# Mutation trials on a minibinder for an Anaerolineaceae glutaredoxin

The starting design is a helical minibinder of 64 residues that sits against a glutaredoxin family protein from Anaerolineaceae, using its N-terminal loop and its first and third helices. All structures and binding effects here are computed, and none is measured.

Target sequence: MDPLVRNQPEHSVAGPLPHGGVVMYCTSWCPDCRRARAWLGTYNIPYTEVDINANPAAAKQVEAWNHGNRTTPTFDIDGTILSDFDPDLLAKTLKL

Starting binder sequence: SSGMDVAVYEAFMAAPRKGKDKFAKKLKEAKNPKQSVADYREVIEEQGNPEAREVFDDVEKLVS

Modelled complex:
């Protein structure tokens, strides 16, 4: 996993999705993703961000996790999937 | 989960009059619909899409 992809637009990628740590699936415009980025920054949590508009495999995976919806943000935290931005649940999952 | 469906937002931006009802429905389903409306007005203003901006007035009425 490349730590340099945090808060920056994801390159257009056709390949396997990142694993390990916190992976956040978002778009550039999503307001809840803006809140999530700010929250993760406040707690100094490293993460990988994937832009689902730039990555068709990511969009498909987000749909699969969310019953056909491309819900953003969606988090993969070492295999635990959290849909939408819930800071209390994030804090619990990350043991903060 | 009650987050916005990316496909619904993008369909609205591509054809606002056609997509307004579904977009309004998703905004109503948000945890805080008033906040979501305010958020998406800001997002749409940033995108520079005059038709979407104009039609969003109707979306806001549908959500309220």
């Amino acid at each position: 996993m490349d730590p340099l992809v945090r808060n920056q637009p994801e390159h257009s990628v056709a390949g396997p999705l990142p694993h390990g740590g916190v992976v956040m699936y978002c778009t550039s415009w999503c307001p809840d993703c803006r809140r999530a980025r700010a929250w993760l920054g406040t707690y100094n949590i490293p993460y990988t961000e994937v832009d689902i508009n730039a990555n068709p495999a990511a969009a498909k995976q987000v749909e699969a996790w969310n019953h056909g919806n491309r819900t953003t943000p969606t988090f993969d935290i070492d295999g635990t999937i959290l849909s939408d931005f819930d800071p209390d649940l994030l804090a619990k999952t990350l043991k903060l | 989960s009650s987050g916005m469906d990316v496909a619904v937002y993008e369909a609205f931006m591509a054809a606002p009059r056609k997509g307004k009802d579904k977009f309004a429905k998703k905004l109503k389903e948000a945890k805080n619909p008033k906040q979501s409306v305010a958020d998406y007005r800001e997002v749409i203003e940033e995108q520079g899409n005059p038709e979407a901006r104009e039609v969003f007035d109707d979306v806001e009425k549908l959500v309220s």

Binder residues Val6, Tyr9, Tyr40 and Val43 gather around the target's Trp29, with the last two also covering Pro31. The binder's N-terminal loop runs past target Asn69, Arg70 and Asp84. On helix 3, binder Asp39 and Glu46 form salt bridges with target Arg35 and Arg34, respectively. Each trial is compared with the parent sequence, meaning the best design so far.

Trial 1. D5Y and Y9D replace the binder's loop residue Asp5, which lies against target Asn69 and hydrogen-bonds to the Arg70 backbone, and Tyr9 of helix 1, which rests on target Trp29. According to the prediction, the variant binds far worse than the parent sequence. It cannot be placed reliably on the target. Losing a hydrogen bond and putting a charge beside the tryptophan ring are both plausible costs.

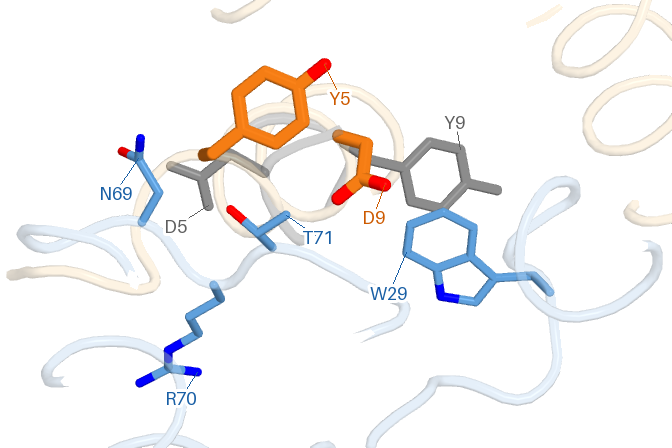
D5Y and Y9D are overlaid on the earlier pose, with old side chains gray, new ones orange, and target Trp29, Asn69, Arg70 and Thr71 blue. In every panel, a dashed line is a polar contact in that particular model; the text follows the consensus of the predictions, so the two can differ.

Trial 2. Y9F removes the hydroxyl from the ring on target Trp29, and Q35E puts a charge on a helix 3 residue that only grazes target Arg35. Carrying both, the binder is expected to attach more firmly. Phe9 keeps the Trp29 contact, while Glu35 settles against Arg35 and forms a salt bridge. That charge pair is a likely source of the gain, though neither mutation is tested alone. Both are carried forward.

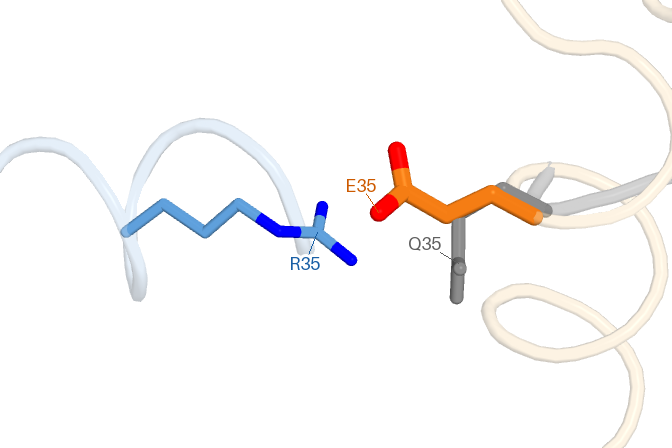
Q35E is shown beside target Arg35.

Trial 3. V6N changes a helix 1 valine that nestles among target Thr27, Trp29, Ile52, Arg70 and Thr72. Predicted affinity decreases relative to the parent sequence. Asn6 keeps the position's backbone hydrogen bond with Arg70 but loses Thr27 and Thr72, while binder Ser1 gains a hydrogen bond to target Asp84. A polar amide probably fills this partly nonpolar hollow less well than a branched hydrocarbon does.

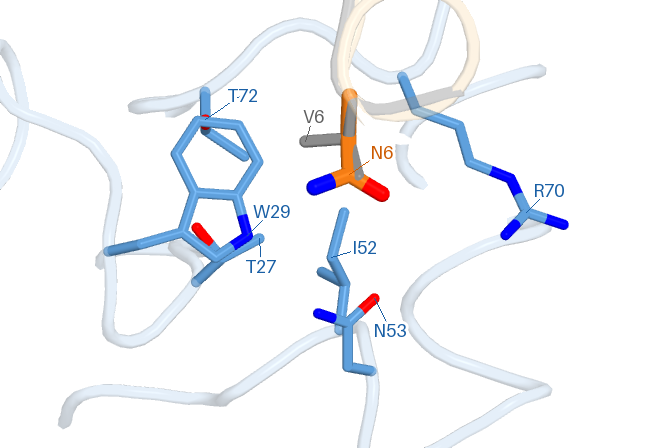
V6N is shown among target Thr27, Trp29, Ile52, Asn53, Arg70 and Thr72.

Trial 4. F9R replaces the ring on target Trp29, and D39E lengthens the helix 3 acid that meets target Pro31 and Arg35. With these mutations, the modelled binder holds the target far less firmly. No dependable bound arrangement emerges. Arginine may be a poor substitute for a nonpolar ring, and the longer acid may fit badly too.

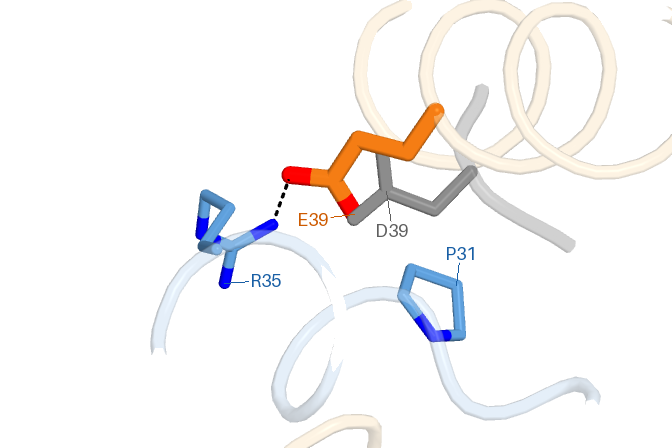
D39E appears with target Pro31 and Arg35.

Trial 5. F9E puts an acid in place of the same ring, and E46R reverses the helix 3 charge paired with target Arg34. The computed call is that binding is sharply down. The binder's placement is too uncertain to read contacts from, but the chemistry suggests lost cover for Trp29 and repulsion from Arg34.

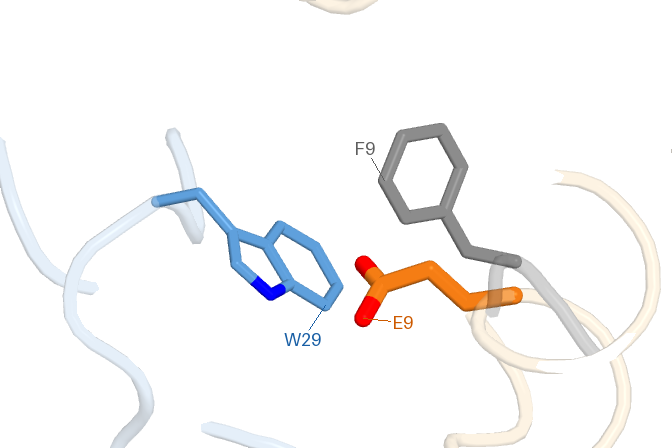
F9E is overlaid on the earlier pose beside target Trp29.

Trial 6. S2I and D5Y alter the binder's loop, where Ser2 brushes target Asp32 and Asp84 and Asp5 bonds to the target's Arg70 backbone. The prediction has this variant binding far worse than the parent sequence. Ile2 skims Asp84, and Tyr5 stays against Asn69 without the hydrogen bond to Arg70. Binder Val6 also loses target Ile52. The missing bond may loosen the loop, although S2I could share the cost.

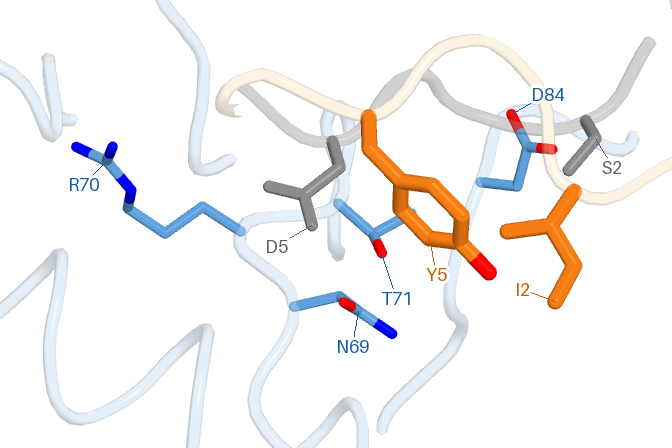
D5Y and S2I are shown near target Asn69, Arg70, Thr71 and Asp84.

Trial 7. E35K reverses the charge paired with target Arg35, and V43S replaces a helix 3 valine touching target Trp29 and Pro31. Carrying these, the binder is expected to attach much less firmly. Its position on the target is unresolved. Lysine could repel Arg35, and serine offers little nonpolar surface to the two rings, so either may be responsible.

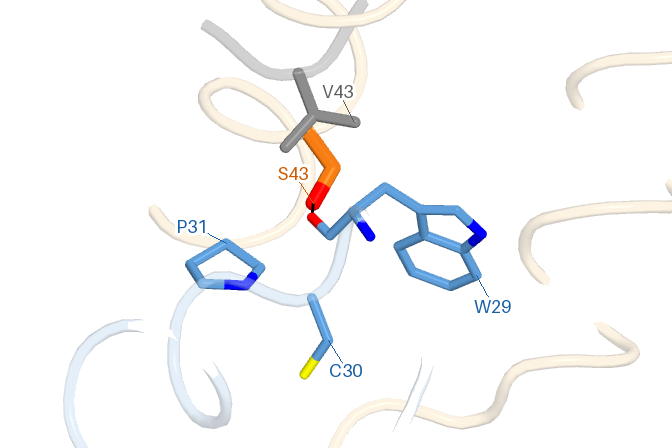
V43S appears beside target Trp29, Cys30 and Pro31.

Trial 8. A14K in helix 1 and K20A in helix 2 change binder residues that have no persistent contact with the target. Predicted affinity increases over the parent sequence. The new residues make no lasting contact either, but binder Ser1 and Ser2 gain hydrogen bonds to target Asp84 and Asp32, respectively, and binder Glu10 now leans on Trp29. The effect seems indirect, and the contacts do not show how it arises. Both mutations are carried forward.

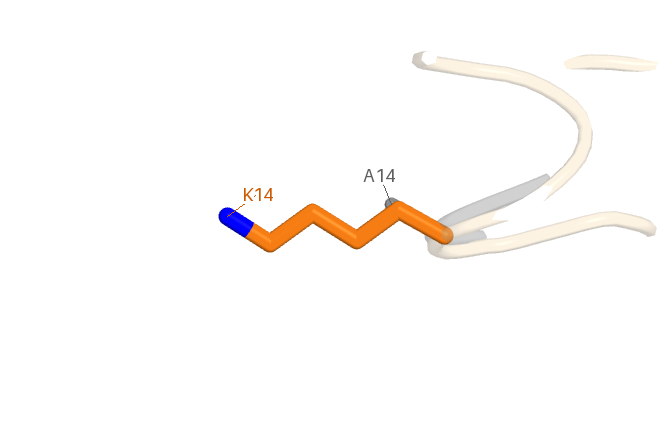
A14K is shown with no target residue near enough to draw.

Trial 9. E35Q neutralizes one binder acid paired with target Arg35, and D39E lengthens the other. With both, the modelled binder holds the target far less firmly. Gln35 loses its salt bridge, while Glu39 retains the contacts that aspartate makes. Binder Ser1 and Ser2 also lose their hydrogen bonds to target Asp84 and Asp32. The lost charge pair agrees with trial 2, but the longer acid may contribute by shifting the binder.

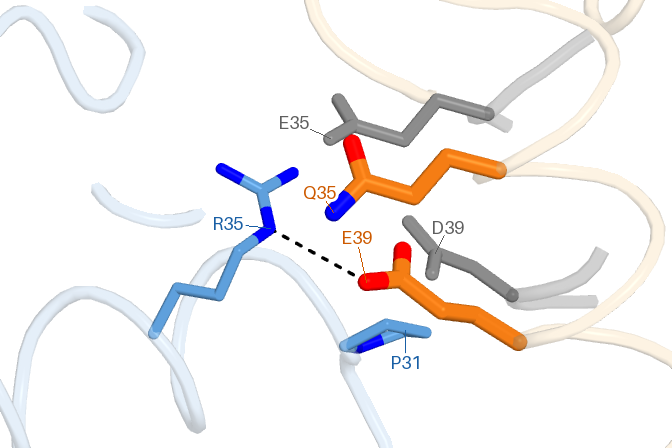
D39E and E35Q are shown with target Pro31 and Arg35.

Trial 10. M4Y replaces a loop methionine in glancing contact with target Arg70, Thr71 and Thr72, and D5H replaces the aspartate bonded to the Arg70 backbone. The call is that predicted binding is far down. Tyr4 makes only light contact, and His5 lies against target Asn69 without the Arg70 bond. Binder Val6 loses target Ile52 and Thr72. As in trial 6, a ring at position 5 may unseat this segment, though M4Y could also matter.

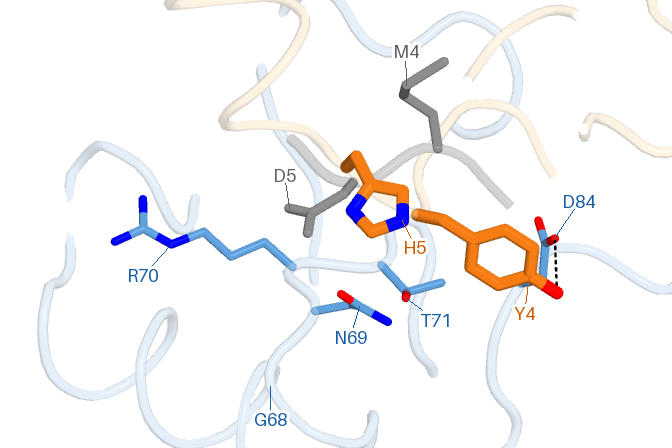
D5H and M4Y appear near target Gly68, Asn69, Arg70, Thr71 and Asp84.

Trial 11. A7R extends a helix 1 alanine that scarcely reaches target Arg70. According to the prediction, the variant binds better than the parent sequence. Arg7 forms a salt bridge with target Glu63, hydrogen-bonds to the Gly68 backbone and lies along Arg70, which binder Asp5 now also rests against. These gains apparently outweigh the like charge of Arg70 and the loss of contact from binder Val6 to Ile52 and Val43 to Trp29. A7R is carried forward.

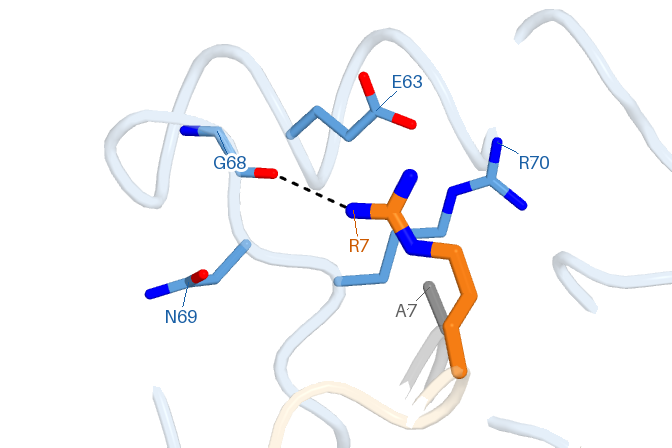
A7R is shown with target Glu63, Gly68, Asn69 and Arg70.

Trial 12. R7G removes the side chain that reaches target Glu63, Gly68 and Arg70. Carrying it, the binder is expected to attach less firmly. Gly7 only grazes Arg70, while binder Val6 and Val43 regain target Ile52 and Trp29. The arginine's interactions seem worth more than those recovered contacts, and glycine may also destabilize the helix.

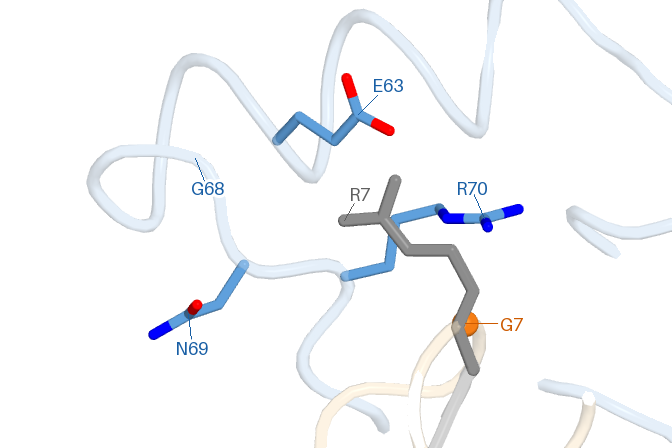
R7G is shown with target Glu63, Gly68, Asn69 and Arg70.

Trial 13. D5Y and D39S remove two binder acids, one bonded to the target's Arg70 backbone and the other paired with Arg35 beside Pro31. Computed affinity decreases greatly from that of the parent sequence. The model gives no trustworthy placement. Serine cannot make the salt bridge and Tyr5 lacks the hydrogen bond in trial 6, so two separate anchors may be weakened at once.

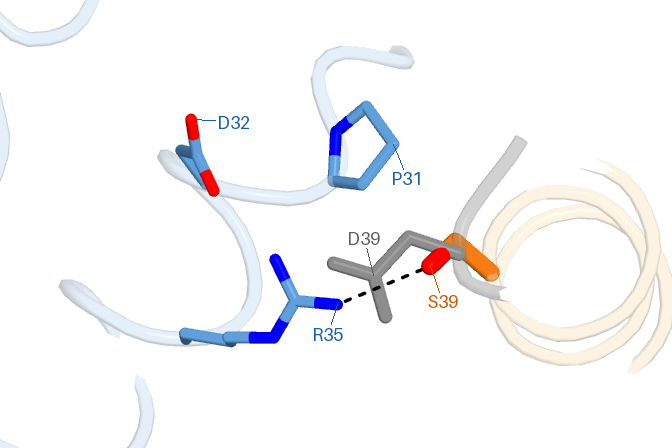
D39S appears with target Pro31, Asp32 and Arg35.

Trial 14. F9L swaps the ring on target Trp29 for an aliphatic side chain, and E46R reverses the charge paired with target Arg34. With these, the modelled binder holds the target less firmly. Leu9 still touches Trp29, as binder Val43 now does again, but Arg46 faces Arg34 with a like charge, a probable cost. Trial 5 shares E46R and fares much worse against its own parent sequence, which suggests that position 9 tolerates leucine better than glutamate.

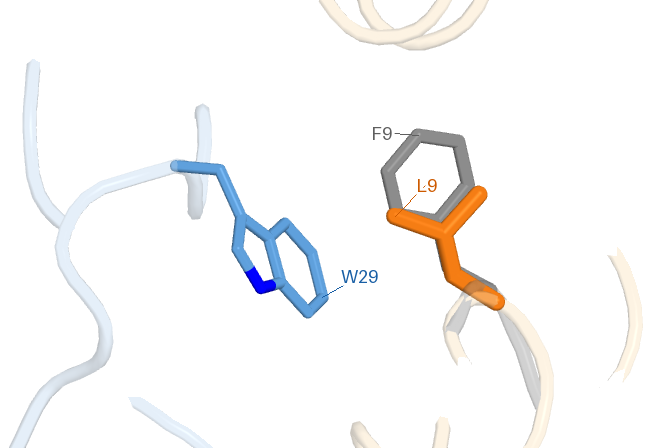
F9L is shown beside target Trp29.

Trial 15. S2Y and G3K change the binder's loop, where Ser2 hydrogen-bonds to target Asp32 and the Gly3 backbone to Asp84. The computed call is that binding is essentially flat. Lys3 forms salt bridges with both acids, hydrogen-bonds with target Asn69 and Thr72, and touches Thr71. However, Tyr2 gives up the bonds to Asp32, and binder Ser1 loses Asp84. Gains and losses appear to cancel, and the parent sequence stays unchanged.

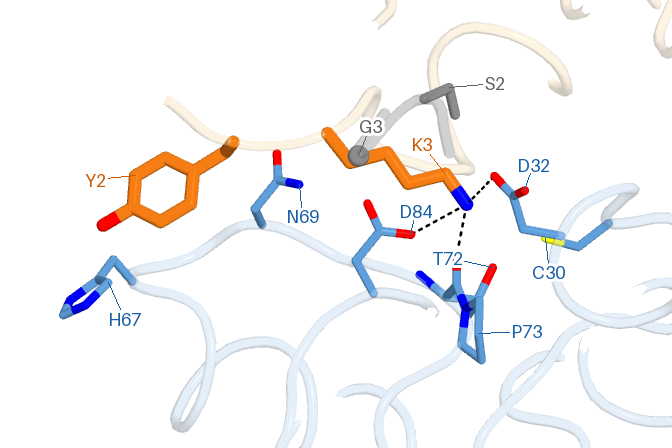
G3K and S2Y appear among target residues including Asp32, Asn69, Thr72 and Asp84.

Trial 16. E10K reverses a helix 1 charge that hydrogen-bonds to target Trp29 and Asn53, and Y40I replaces a helix 3 ring covering Trp29 and Pro31. The variant is predicted to bind far worse than the parent sequence. Its bound geometry is uncertain. Lysine's side chain cannot accept hydrogen bonds as glutamate's does, and isoleucine lacks tyrosine's broad face, so both may contribute.

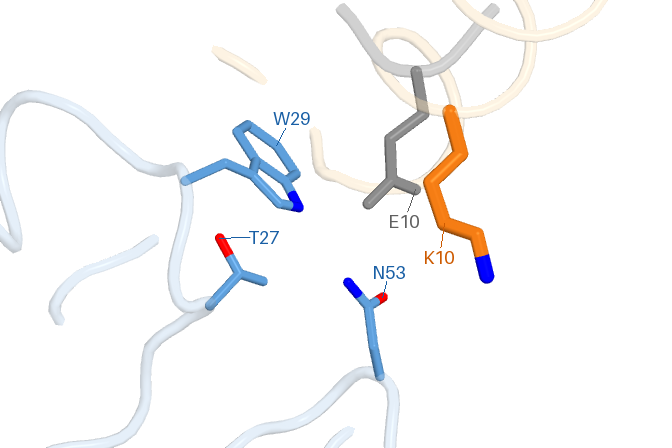
E10K is shown with target Thr27, Trp29 and Asn53.

Trial 17. R7A shortens the arginine engaging target Glu63, Gly68 and Arg70, and F56Y alters a helix 4 residue with no regular target contact. Carrying both, the binder is expected to attach less firmly. Neither new residue keeps contact with the target, and the neighbouring contacts shift as in trial 12. That resemblance points to the missing arginine, although an effect of F56Y is not excluded.

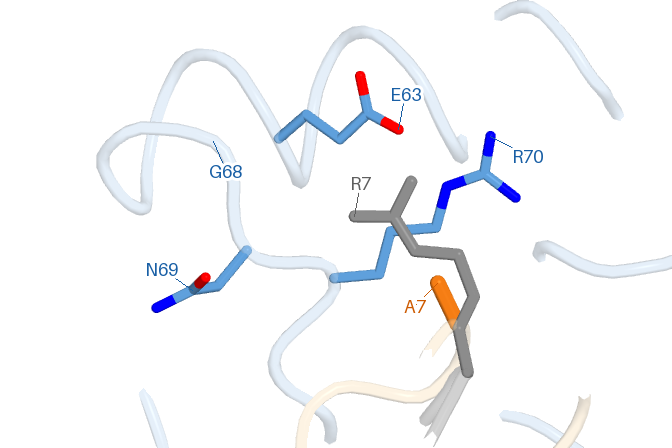
R7A is shown with target Glu63, Gly68, Asn69 and Arg70.

The best design overall comes from trial 11 and carries A7R, Y9F, A14K, K20A and Q35E. It is predicted to bind far better than the starting design, and its interface is modelled with confidence.

Final binder sequence: SSGMDVRVFEAFMKAPRKGADKFAKKLKEAKNPKESVADYREVIEEQGNPEAREVFDDVEKLVS

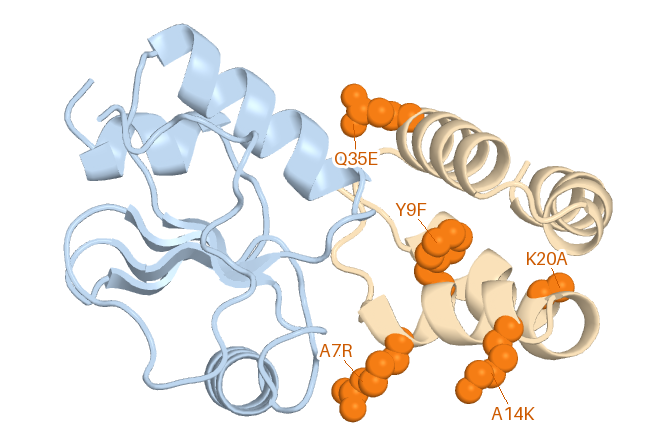
The final complex has the target in pale blue and the binder in pale orange, with side chains that differ from the start as orange spheres.

The predictions favor a nonpolar cluster around the target's Trp29 and Pro31. In this binder, that means a compact, branched Val6, an uncharged ring at position 9, and Tyr40 and Val43 on helix 3. Binder Glu10 borders the cluster with hydrogen bonds to target Trp29 and Asn53.

Around this centre, the predictions favor complementary charges: acids at binder positions 35 and 39 for target Arg35, an acid at 46 for Arg34, and arginine at 7 for Glu63 and the Gly68 backbone. They also favor keeping the short aspartate at 39 and at 5, where it bonds to the target's Arg70 backbone. The evidence is most direct for Val6 and Arg7, since the other positions change only in pairs. Binder positions 2 and 3 can accept a different way of meeting target Asp32 and Asp84, and positions away from the interface can matter indirectly.

The changes to avoid, on these predictions, are a charge at binder position 9, polar replacements for the valines at 6 and 43, a ring at 5, a very small residue at 7, and positive charges facing the target's Arg34 and Arg35.